Engineer: The target is a START-like domain-containing protein from Bacteroidales: MTKEKFHIEYDMRNTPVAMLWSYISTAYGLKEWFADNARQTGKEVVLDWNGVEQTVQIVAIRTDKFVRYHWAEENDKSYFELRISQSELTDGTMLTVTDFAEPDDVEEAKDLWNYQIETLQRILGCV

The starting nanobody, numbered sequentially along its chain, is: QVQLVESGGGLVQPGRSLRLSCAASGYSLFTAINAWYRQAPGKQRELVASILPLGRKLYADSVKGRFTISRDNGKNTVYLQMNSLKPEDTAVYYCNVDNEEYWGQGTQVTVSS

Folding the sequences together gives this model.
Amino acid sequence: MTKEKFHIEYDMRNTPVAMLWSYISTAYGLKEWFADNARQTGKEVVLDWNGVEQTVQIVAIRTDKFVRYHWAEENDKSYFELRISQSELTDGTMLTVTDFAEPDDVEEAKDLWNYQIETLQRILGCV
Amino acid sequence: QVQLVESGGGLVQPGRSLRLSCAASGYSLFTAINAWYRQAPGKQRELVASILPLGRKLYADSVKGRFTISRDNGKNTVYLQMNSLKPEDTAVYYCNVDNEEYWGQGTQVTVSS
């Protein structure tokens, strides 16, 4: 089935860009909010949830701007992307998630991202 | 006191469909890893389908295109829609949560002429 691309924007309030960047672009940061554990070797990050390991590959990265991850087990060109920008309305930090899901799964995927990003927001003090 | 209760199994003819349900209580399925396993007589338990982190779905090669795993978070229930059933799909099907941490008691699926 053909996956649908979608975007979600999150207000990260006054979070410094460098701080947000460290949480989205490193295994050390990802294990605080995205997975139960994470380890990195080169451009591969092994993520662990309750002993279930999944590998993502960094396929594009620009410091303080965005990082794009590909699930190594996927045979397509889908990815998820975490992108930092400045809000024109508030001068605050914004985080944009881009992901892919089957059409019937998009709403659940958005709900799961909301849950994960709420954890990140809590850690960063922006909720 | 986590409970997982499978239902929806039965005896069906080849080519027909069944929908299995696994209702959970005492544990939220929303962010958990959900899976269906099956075990045929004399064989090892094998993974059939799972919902991985961020909603990604994985299927055994033998069921791809025929089976669909899904979750209804409002009902705290995970489903397995089984289409185009074959005799080799005959097994006891088990609901699993969080990588073997919690198991249901199983529901029998028999596909026979």
């Amino acid at each position: 089935m053909t996956k649908e691309k979608f975007h979600i924007e999150y207000d990260m309030r006054n979070t410094p860009v460098a701080m947000l960047w460290s949480y989205i672009s490193t295994a050390y940061g990802l294990k605080e909010w995205f997975a139960d554990n994470a380890r990195q070797t080169g451009k591969e990050v092994v993520l662990d949830w309750n002993g279930v390991e999944q590998t993502v590959q960094i396929v594009a990265i620009r410091t303080d701007k965005f990082v794009r991850y590909h699930w190594a087990e996927e045979n397509d060109k889908s990815y998820f992307e975490l992108r930092i920008s400045q809000s024109e309305l508030t001068d605050g930090t914004m985080l944009t998630v881009t992901d892919f899901a089957e059409p019937d799964d998009v709403e659940e995927a958005k709900d799961l991202w909301n849950y994960q990003i709420e954890t990140l927001q809590r850690i960063l003090g922006c909720v | 006191q986590v409970q997982l209760v499978e239902s929806g199994g039965g005896l069906v003819q080849p080519g027909r469909s069944l929908r299995l349900s696994c209702a959970a209580s005492g544990y939220s399925l929303f962010t958990a890893i959900n899976a269906w396993y099956r075990q045929a007589p004399g064989k090892q338990r094998e993974l059939v389908a799972s919902i991985l982190p961020l909603g990604r779905k994985l299927y055994a090669d033998s069921v791809k295109g025929r089976f669909t795993i899904s979750r209804d978070n409002g009902k705290n229930t995970v489903y397995l829609q089984m289409n185009s059933l074959k005799p080799e799909d005959t097994a006891v099907y088990y609901c699993n949560v969080d990588n073997e941490e919690y198991w249901g008691q199983g529901t029998q699926v028999t596909v026979s002429s």

Analyst: Every structure and outcome here is a computed prediction, with no binding measurements behind it.

Engineer: The first mutant has leucine in place of Ile33 in CDR1 and arginine in place of Leu54 in CDR2. How does it fare?

Analyst: It is predicted to be severely damaging. Binder Leu54 sits against the target's Phe34, Leu112 and Trp113. Arginine keeps those neighbours and adds hydrogen bonds to target Gln54 and Gln116, but burying a charge among hydrophobic side chains is probably costly. Leu33 also loses isoleucine's contact with target Trp49.

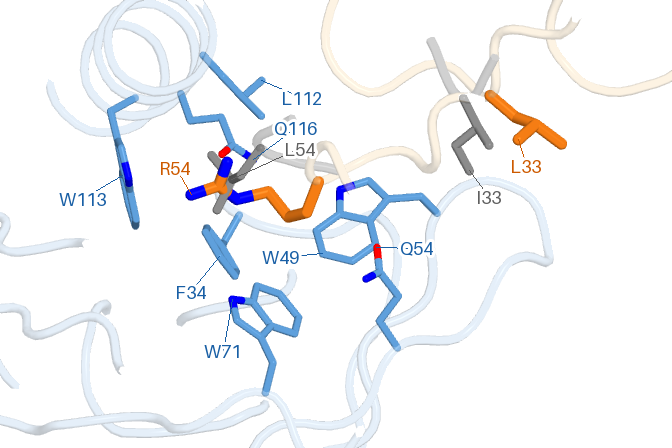
Arginine in place of Leu54 and leucine in place of Ile33 near target Phe34, Trp49 and Trp113, with old side chains gray, new ones orange and target residues blue. Only one of the repeated predictions is pictured each time, with dashes for its possible hydrogen bonds; the text follows the consensus of the predictions, so the two can differ.

Engineer: What about leucine in place of Ile33 with proline in place of Leu54?

Analyst: That pair is predicted to be tolerated, with no real gain, so the baseline stays. Leu33 only grazes the target, but Pro54 meets target Phe34 and Trp49, and binder Leu52 gains contacts nearby. Since both mutants share Leu33, arginine looks responsible for the earlier loss.

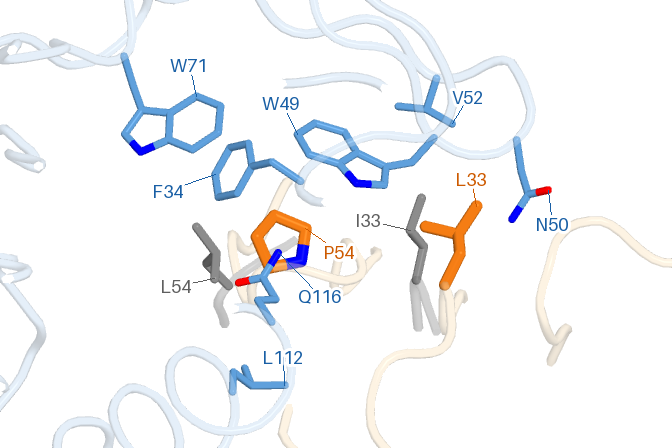
Proline in place of Leu54 and leucine in place of Ile33, with target Phe34, Trp49 and Val52.

Engineer: And asparagine in place of Lys57 in CDR2, with leucine in place of Asp98 in CDR3?

Analyst: Expect sharply reduced affinity. In the baseline, Lys57 forms a salt bridge with target Asp105, and Asp98 hydrogen-bonds to target Asn50. Losing these polar links could matter, but the mutant's placement is too uncertain to read its contacts.

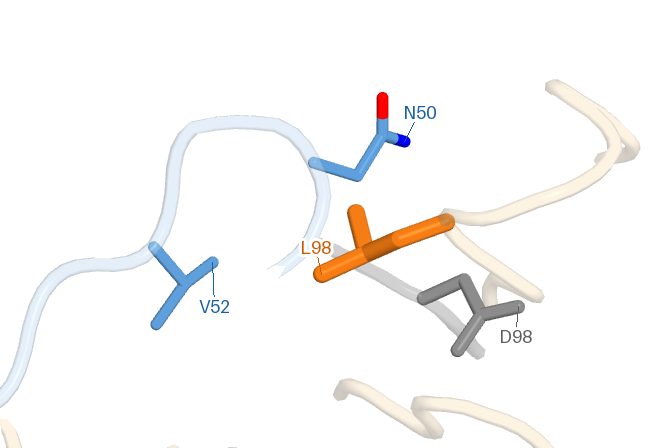
Leucine in place of Asp98, with target Asn50 and Val52.

Engineer: What does alanine in place of Pro53 do in CDR2?

Analyst: It is predicted to be advantageous and becomes the baseline. Alanine keeps proline's contact with target Trp49 and adds a backbone hydrogen bond to target Gln54. Removing the ring frees a backbone NH and may let the loop settle. Binder Arg56 also gains a salt bridge with target Glu73.

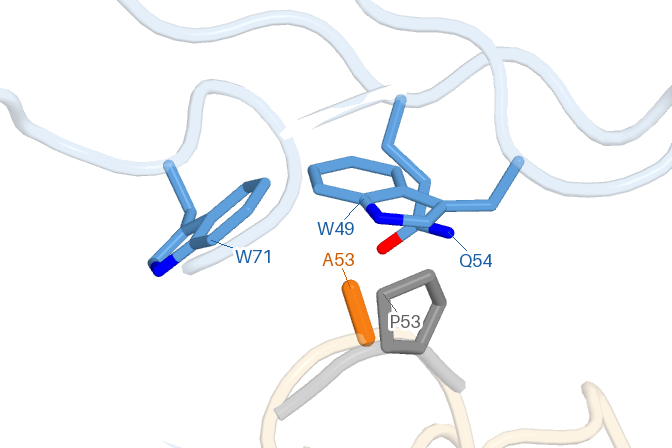
Alanine in place of Pro53, with target Trp49, Gln54 and Trp71.

Engineer: Now phenylalanine in place of Ala53, with valine in place of Asn99 in CDR3?

Analyst: Together they are expected to reduce affinity greatly. Phe53 reaches target Phe34 and Gln116 but gives up the backbone bond to Gln54. Val99 still touches target Val52, yet cannot make asparagine's hydrogen bond to the backbone of target Gly51. Either loss could outweigh the added hydrophobic contact.

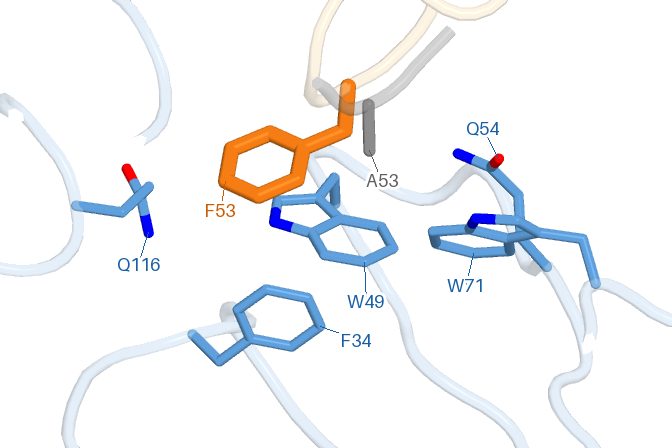
Phenylalanine in place of Ala53, with target Phe34, Trp49, Gln54 and Gln116.

Engineer: How about tryptophan in place of Phe30 in CDR1?

Analyst: The prediction is that it is damaging. Both rings lie against Asp111, Leu112 and Tyr115 on the target's helix, so the extra bulk finds no new partner. Framework Asn73 loses its hydrogen bond to target Glu108, suggesting that the larger ring shifts the fit.

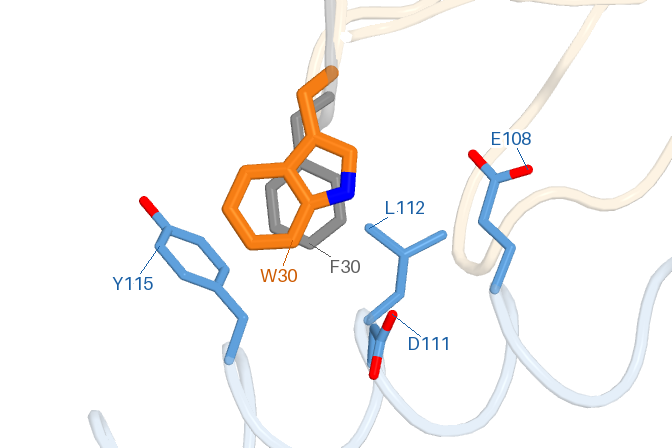
Tryptophan in place of Phe30, with target Glu108, Asp111, Leu112 and Tyr115.

Engineer: What follows from isoleucine in place of Leu54 and asparagine in place of Asp98?

Analyst: Affinity is expected to drop. Ile54, branched closer to the backbone, trades target Leu112 for Trp71. Asn98 retains the hydrogen bond to target Asn50, but binder Asn99 loses its bond to target Gly51. The cost cannot be assigned to either mutation alone.

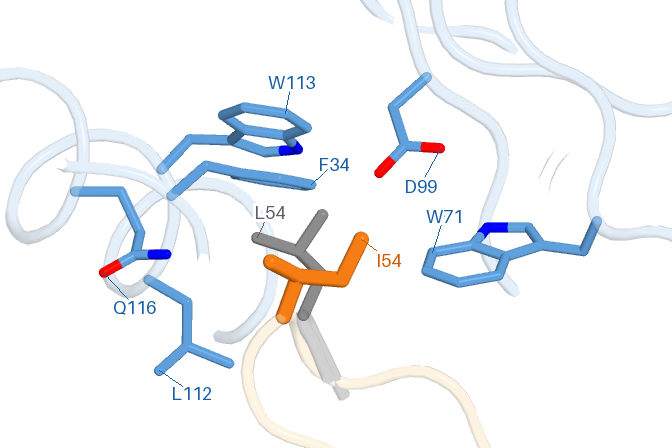
Isoleucine in place of Leu54, with target Phe34, Trp71, Leu112 and Trp113.

Engineer: And tryptophan in place of Ala53 with phenylalanine in place of Leu54?

Analyst: This mutant is predicted to be highly damaging. Both rings contact target Trp49 and Gln116, but the backbone bond to target Gln54 disappears, as do binder Arg56's salt bridge to Glu73 and Asn99's bond to Gly51. Adjacent aromatics probably crowd the site.

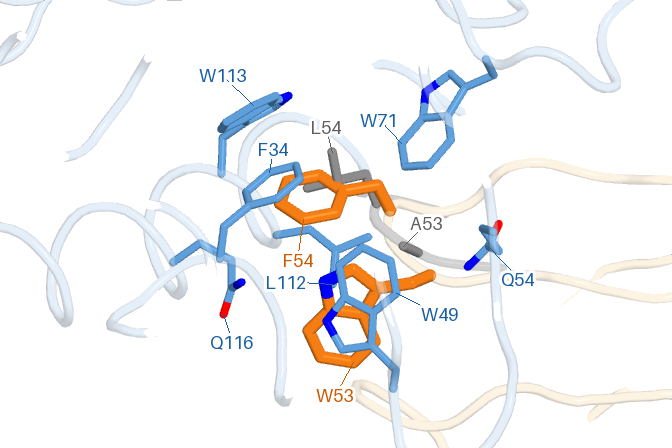
Tryptophan in place of Ala53 and phenylalanine in place of Leu54, with target Trp49, Gln54 and Gln116.

Engineer: Next in CDR2, leucine in place of Gly55 and lysine in place of Leu58?

Analyst: These are expected to enhance affinity, and both enter the baseline. Glycine hardly reaches the target, whereas Leu55 covers its helix at Asp105, Glu108, Ala109 and Leu112. Lys58, at a position previously without lasting contact, takes over the salt bridge to target Glu73 from Arg56. Binder Leu54 shifts from target Leu112 toward Trp49 and Trp71. Either mutation may contribute.

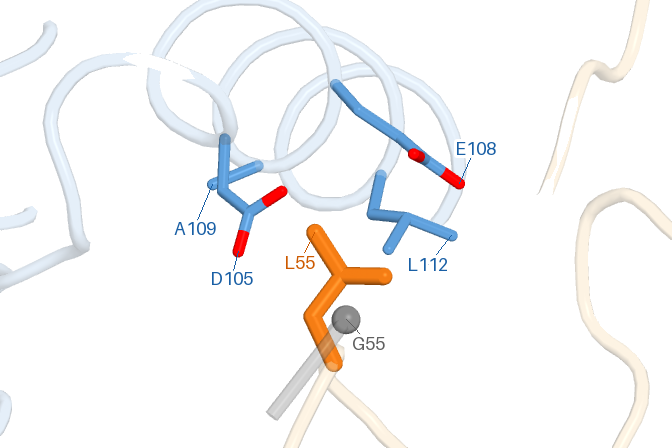
Leucine in place of Gly55, with target Asp105, Glu108, Ala109 and Leu112.

Engineer: What about tyrosine in place of both Leu55 and Arg56?

Analyst: A large reduction in affinity is predicted. Tyr55 misses target Ala109. Tyr56 stays against target Trp71, but offers Glu74 a neutral hydrogen bond where arginine made a salt bridge. Binder Ile33 and Leu54 both lose target Trp49, so the disturbance seems to spread.

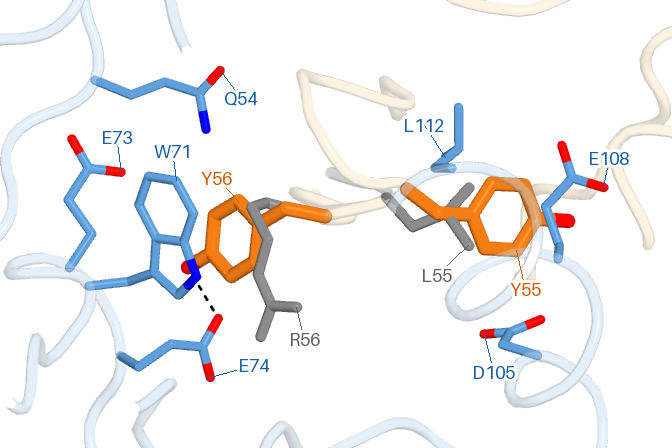
Tyrosine in place of Leu55 and Arg56, with target Trp71, Glu74, Asp105 and Glu108.

Engineer: And leucine in place of Asn34 in CDR1, with arginine in place of Glu101 in CDR3?

Analyst: The pair is predicted to be advantageous and is carried forward. Neither position touches the target consistently, before or after, so contacts do not explain the gain. Loop support or charge attraction to this acidic target are only guesses.

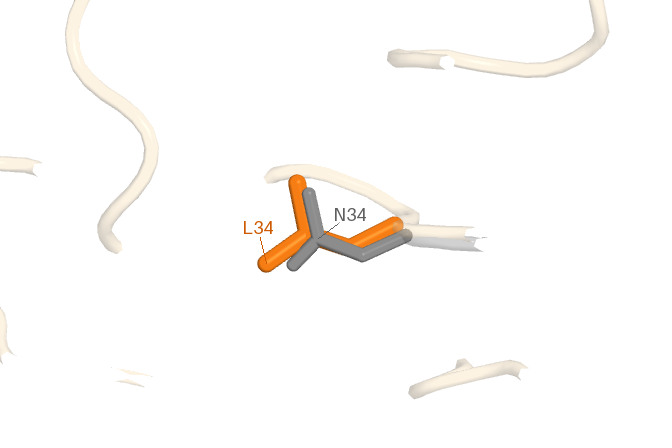
Leucine in place of Asn34, with no target residue close enough to draw.

Engineer: What does proline in place of Thr31 do in CDR1?

Analyst: It is predicted to be tolerated, leaving the baseline unchanged. Proline rests against target Tyr115 just as threonine does, which suggests that this contact needs no hydroxyl group.

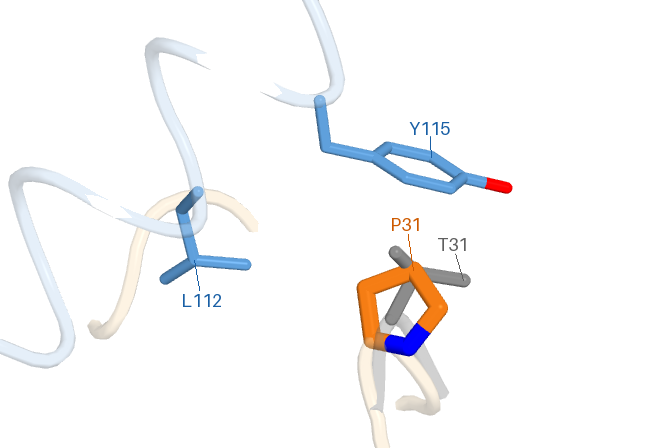
Proline in place of Thr31, with target Leu112 and Tyr115.

Engineer: How about tyrosine in place of both Leu52 in CDR2 and Asp98?

Analyst: That is expected to reduce affinity. Tyr52 keeps leucine's contact with target Gln54 and adds Val52. Tyr98 still touches target Asn50 but no longer hydrogen-bonds to it, and binder Asn99 loses its bond to that residue's backbone. The lost bonds are a plausible cause, though neither mutation is isolated.

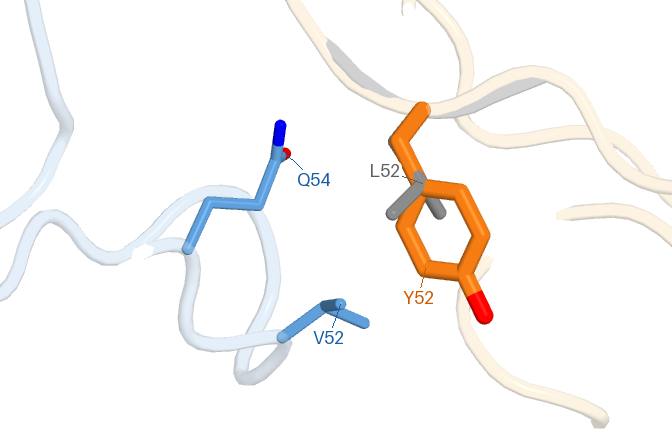
Tyrosine in place of Leu52, with target Val52 and Gln54.

Engineer: Then methionine in place of Leu52 and serine in place of Leu55?

Analyst: Predicted affinity is greatly reduced. Met52 preserves the contact with target Gln54. Small, polar Ser55 holds on to target Glu108 but loses Asp105 and Ala109, while binder Leu54 parts from target Trp49 and Trp71. That makes serine the likelier cause.

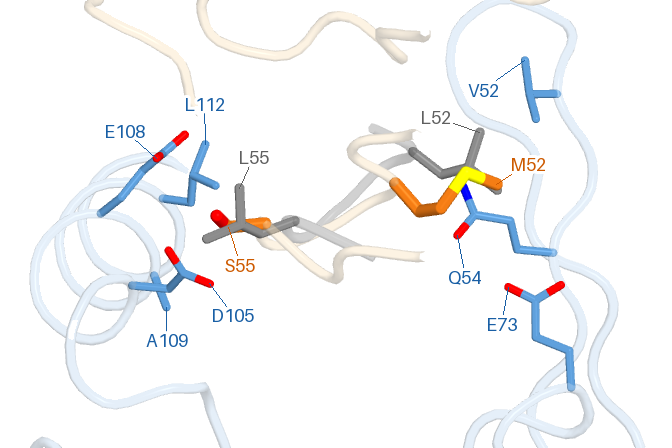
Methionine in place of Leu52 and serine in place of Leu55, with target Gln54, Asp105, Glu108 and Ala109.

Engineer: What happens with leucine in place of Phe30 and lysine in place of Arg56?

Analyst: The combination is predicted to be strongly damaging. Leu30 keeps target Tyr115 but loses Asp111 and Leu112. Lys56 remains against target Trp71 and near the like-charged Lys3, yet lacks arginine's salt bridge to Glu74. Positive charge alone apparently does not secure that link.

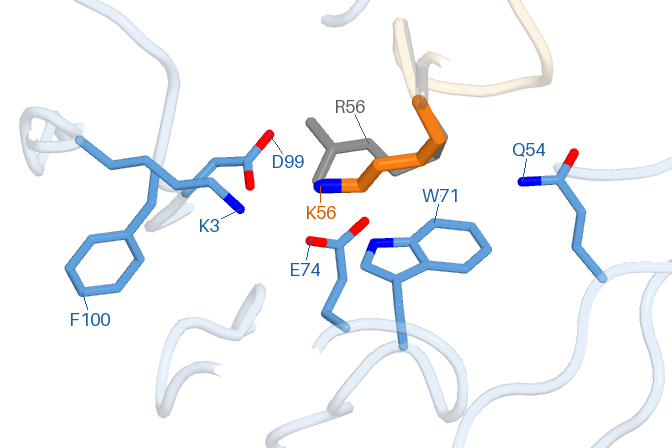
Lysine in place of Arg56, with target Lys3, Trp71 and Glu74.

Engineer: And valine in place of Ile33?

Analyst: It is expected to reduce affinity. One carbon shorter, valine still meets target Val52 but loses Trp49, probably leaving a gap. Leu33 also had little contact there in the tolerated Pro54 mutant, but binder Pro54 and Leu52 touched Trp49 and may have compensated.

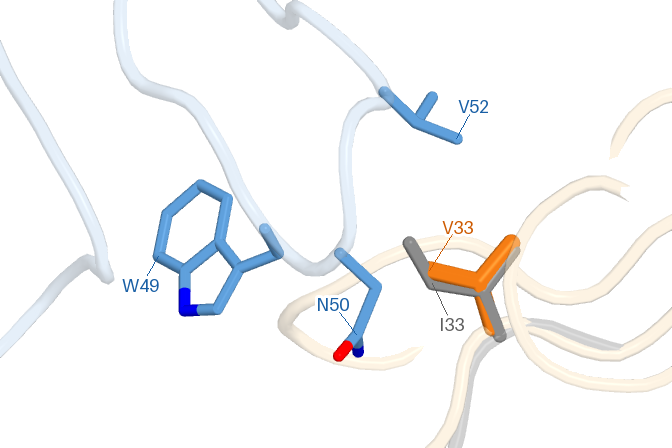
Valine in place of Ile33, with target Trp49, Asn50 and Val52.

Engineer: What about leucine in place of Phe30 with serine in place of Thr31?

Analyst: This is predicted to be very damaging. Ser31 retains target Tyr115, while Leu30 again loses target Asp111 and Leu112, and binder Leu55 again loses target Asp105. The repeated pattern suggests that leucine cannot cover the helix as phenylalanine's flat ring does.

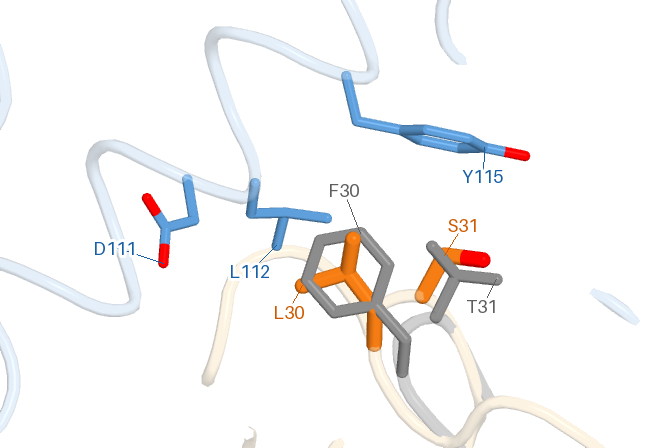
Leucine in place of Phe30 and serine in place of Thr31, with target Asp111, Leu112 and Tyr115.

Engineer: Which design is best overall?

Analyst: The one combining Leu34, Ala53, Leu55, Lys58 and Arg101. It has a confidently modelled interface and is expected to have much higher affinity than the start. Its sequence is: QVQLVESGGGLVQPGRSLRLSCAASGYSLFTAILAWYRQAPGKQRELVASILALLRKKYADSVKGRFTISRDNGKNTVYLQMNSLKPEDTAVYYCNVDNERYWGQGTQVTVSS

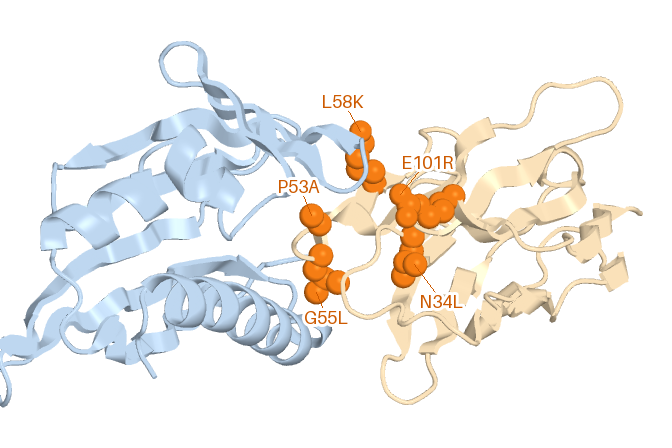
The final complex, with the target pale blue, the binder pale orange and side chains that differ from the start as orange spheres.

Engineer: So what does this target want from a binder?

Analyst: The predictions favor closely fitted hydrophobic side chains bordered by polar links. Against the target's helix, they favor phenylalanine at binder position 30 and leucine at 55, with threonine or proline at 31. Against its strands, they favor Ile33 on Trp49 and Val52, Leu52 beside Gln54, and a small Ala53 whose backbone bonds to Gln54. Binder Leu54 suits the aromatic cluster of target Phe34, Trp49, Trp71 and Trp113.

Around that core, the favored design pairs binder Arg56 with target Glu74, Lys57 with Asp105, and framework Arg71 and Asn73 with Glu108. Binder Asp98 and Asn99 hydrogen-bond to target Asn50. Lys58's salt bridge does not persist in the final model, so its role is less certain.

The predictions argue against a charge at binder position 54, resizing Phe30 and shortening Ile33. With less certainty, because those mutations come in pairs, they also disfavor large rings at 53 to 56, serine at 55, and giving up the salt bridges or CDR3 hydrogen bonds for extra hydrophobic contact.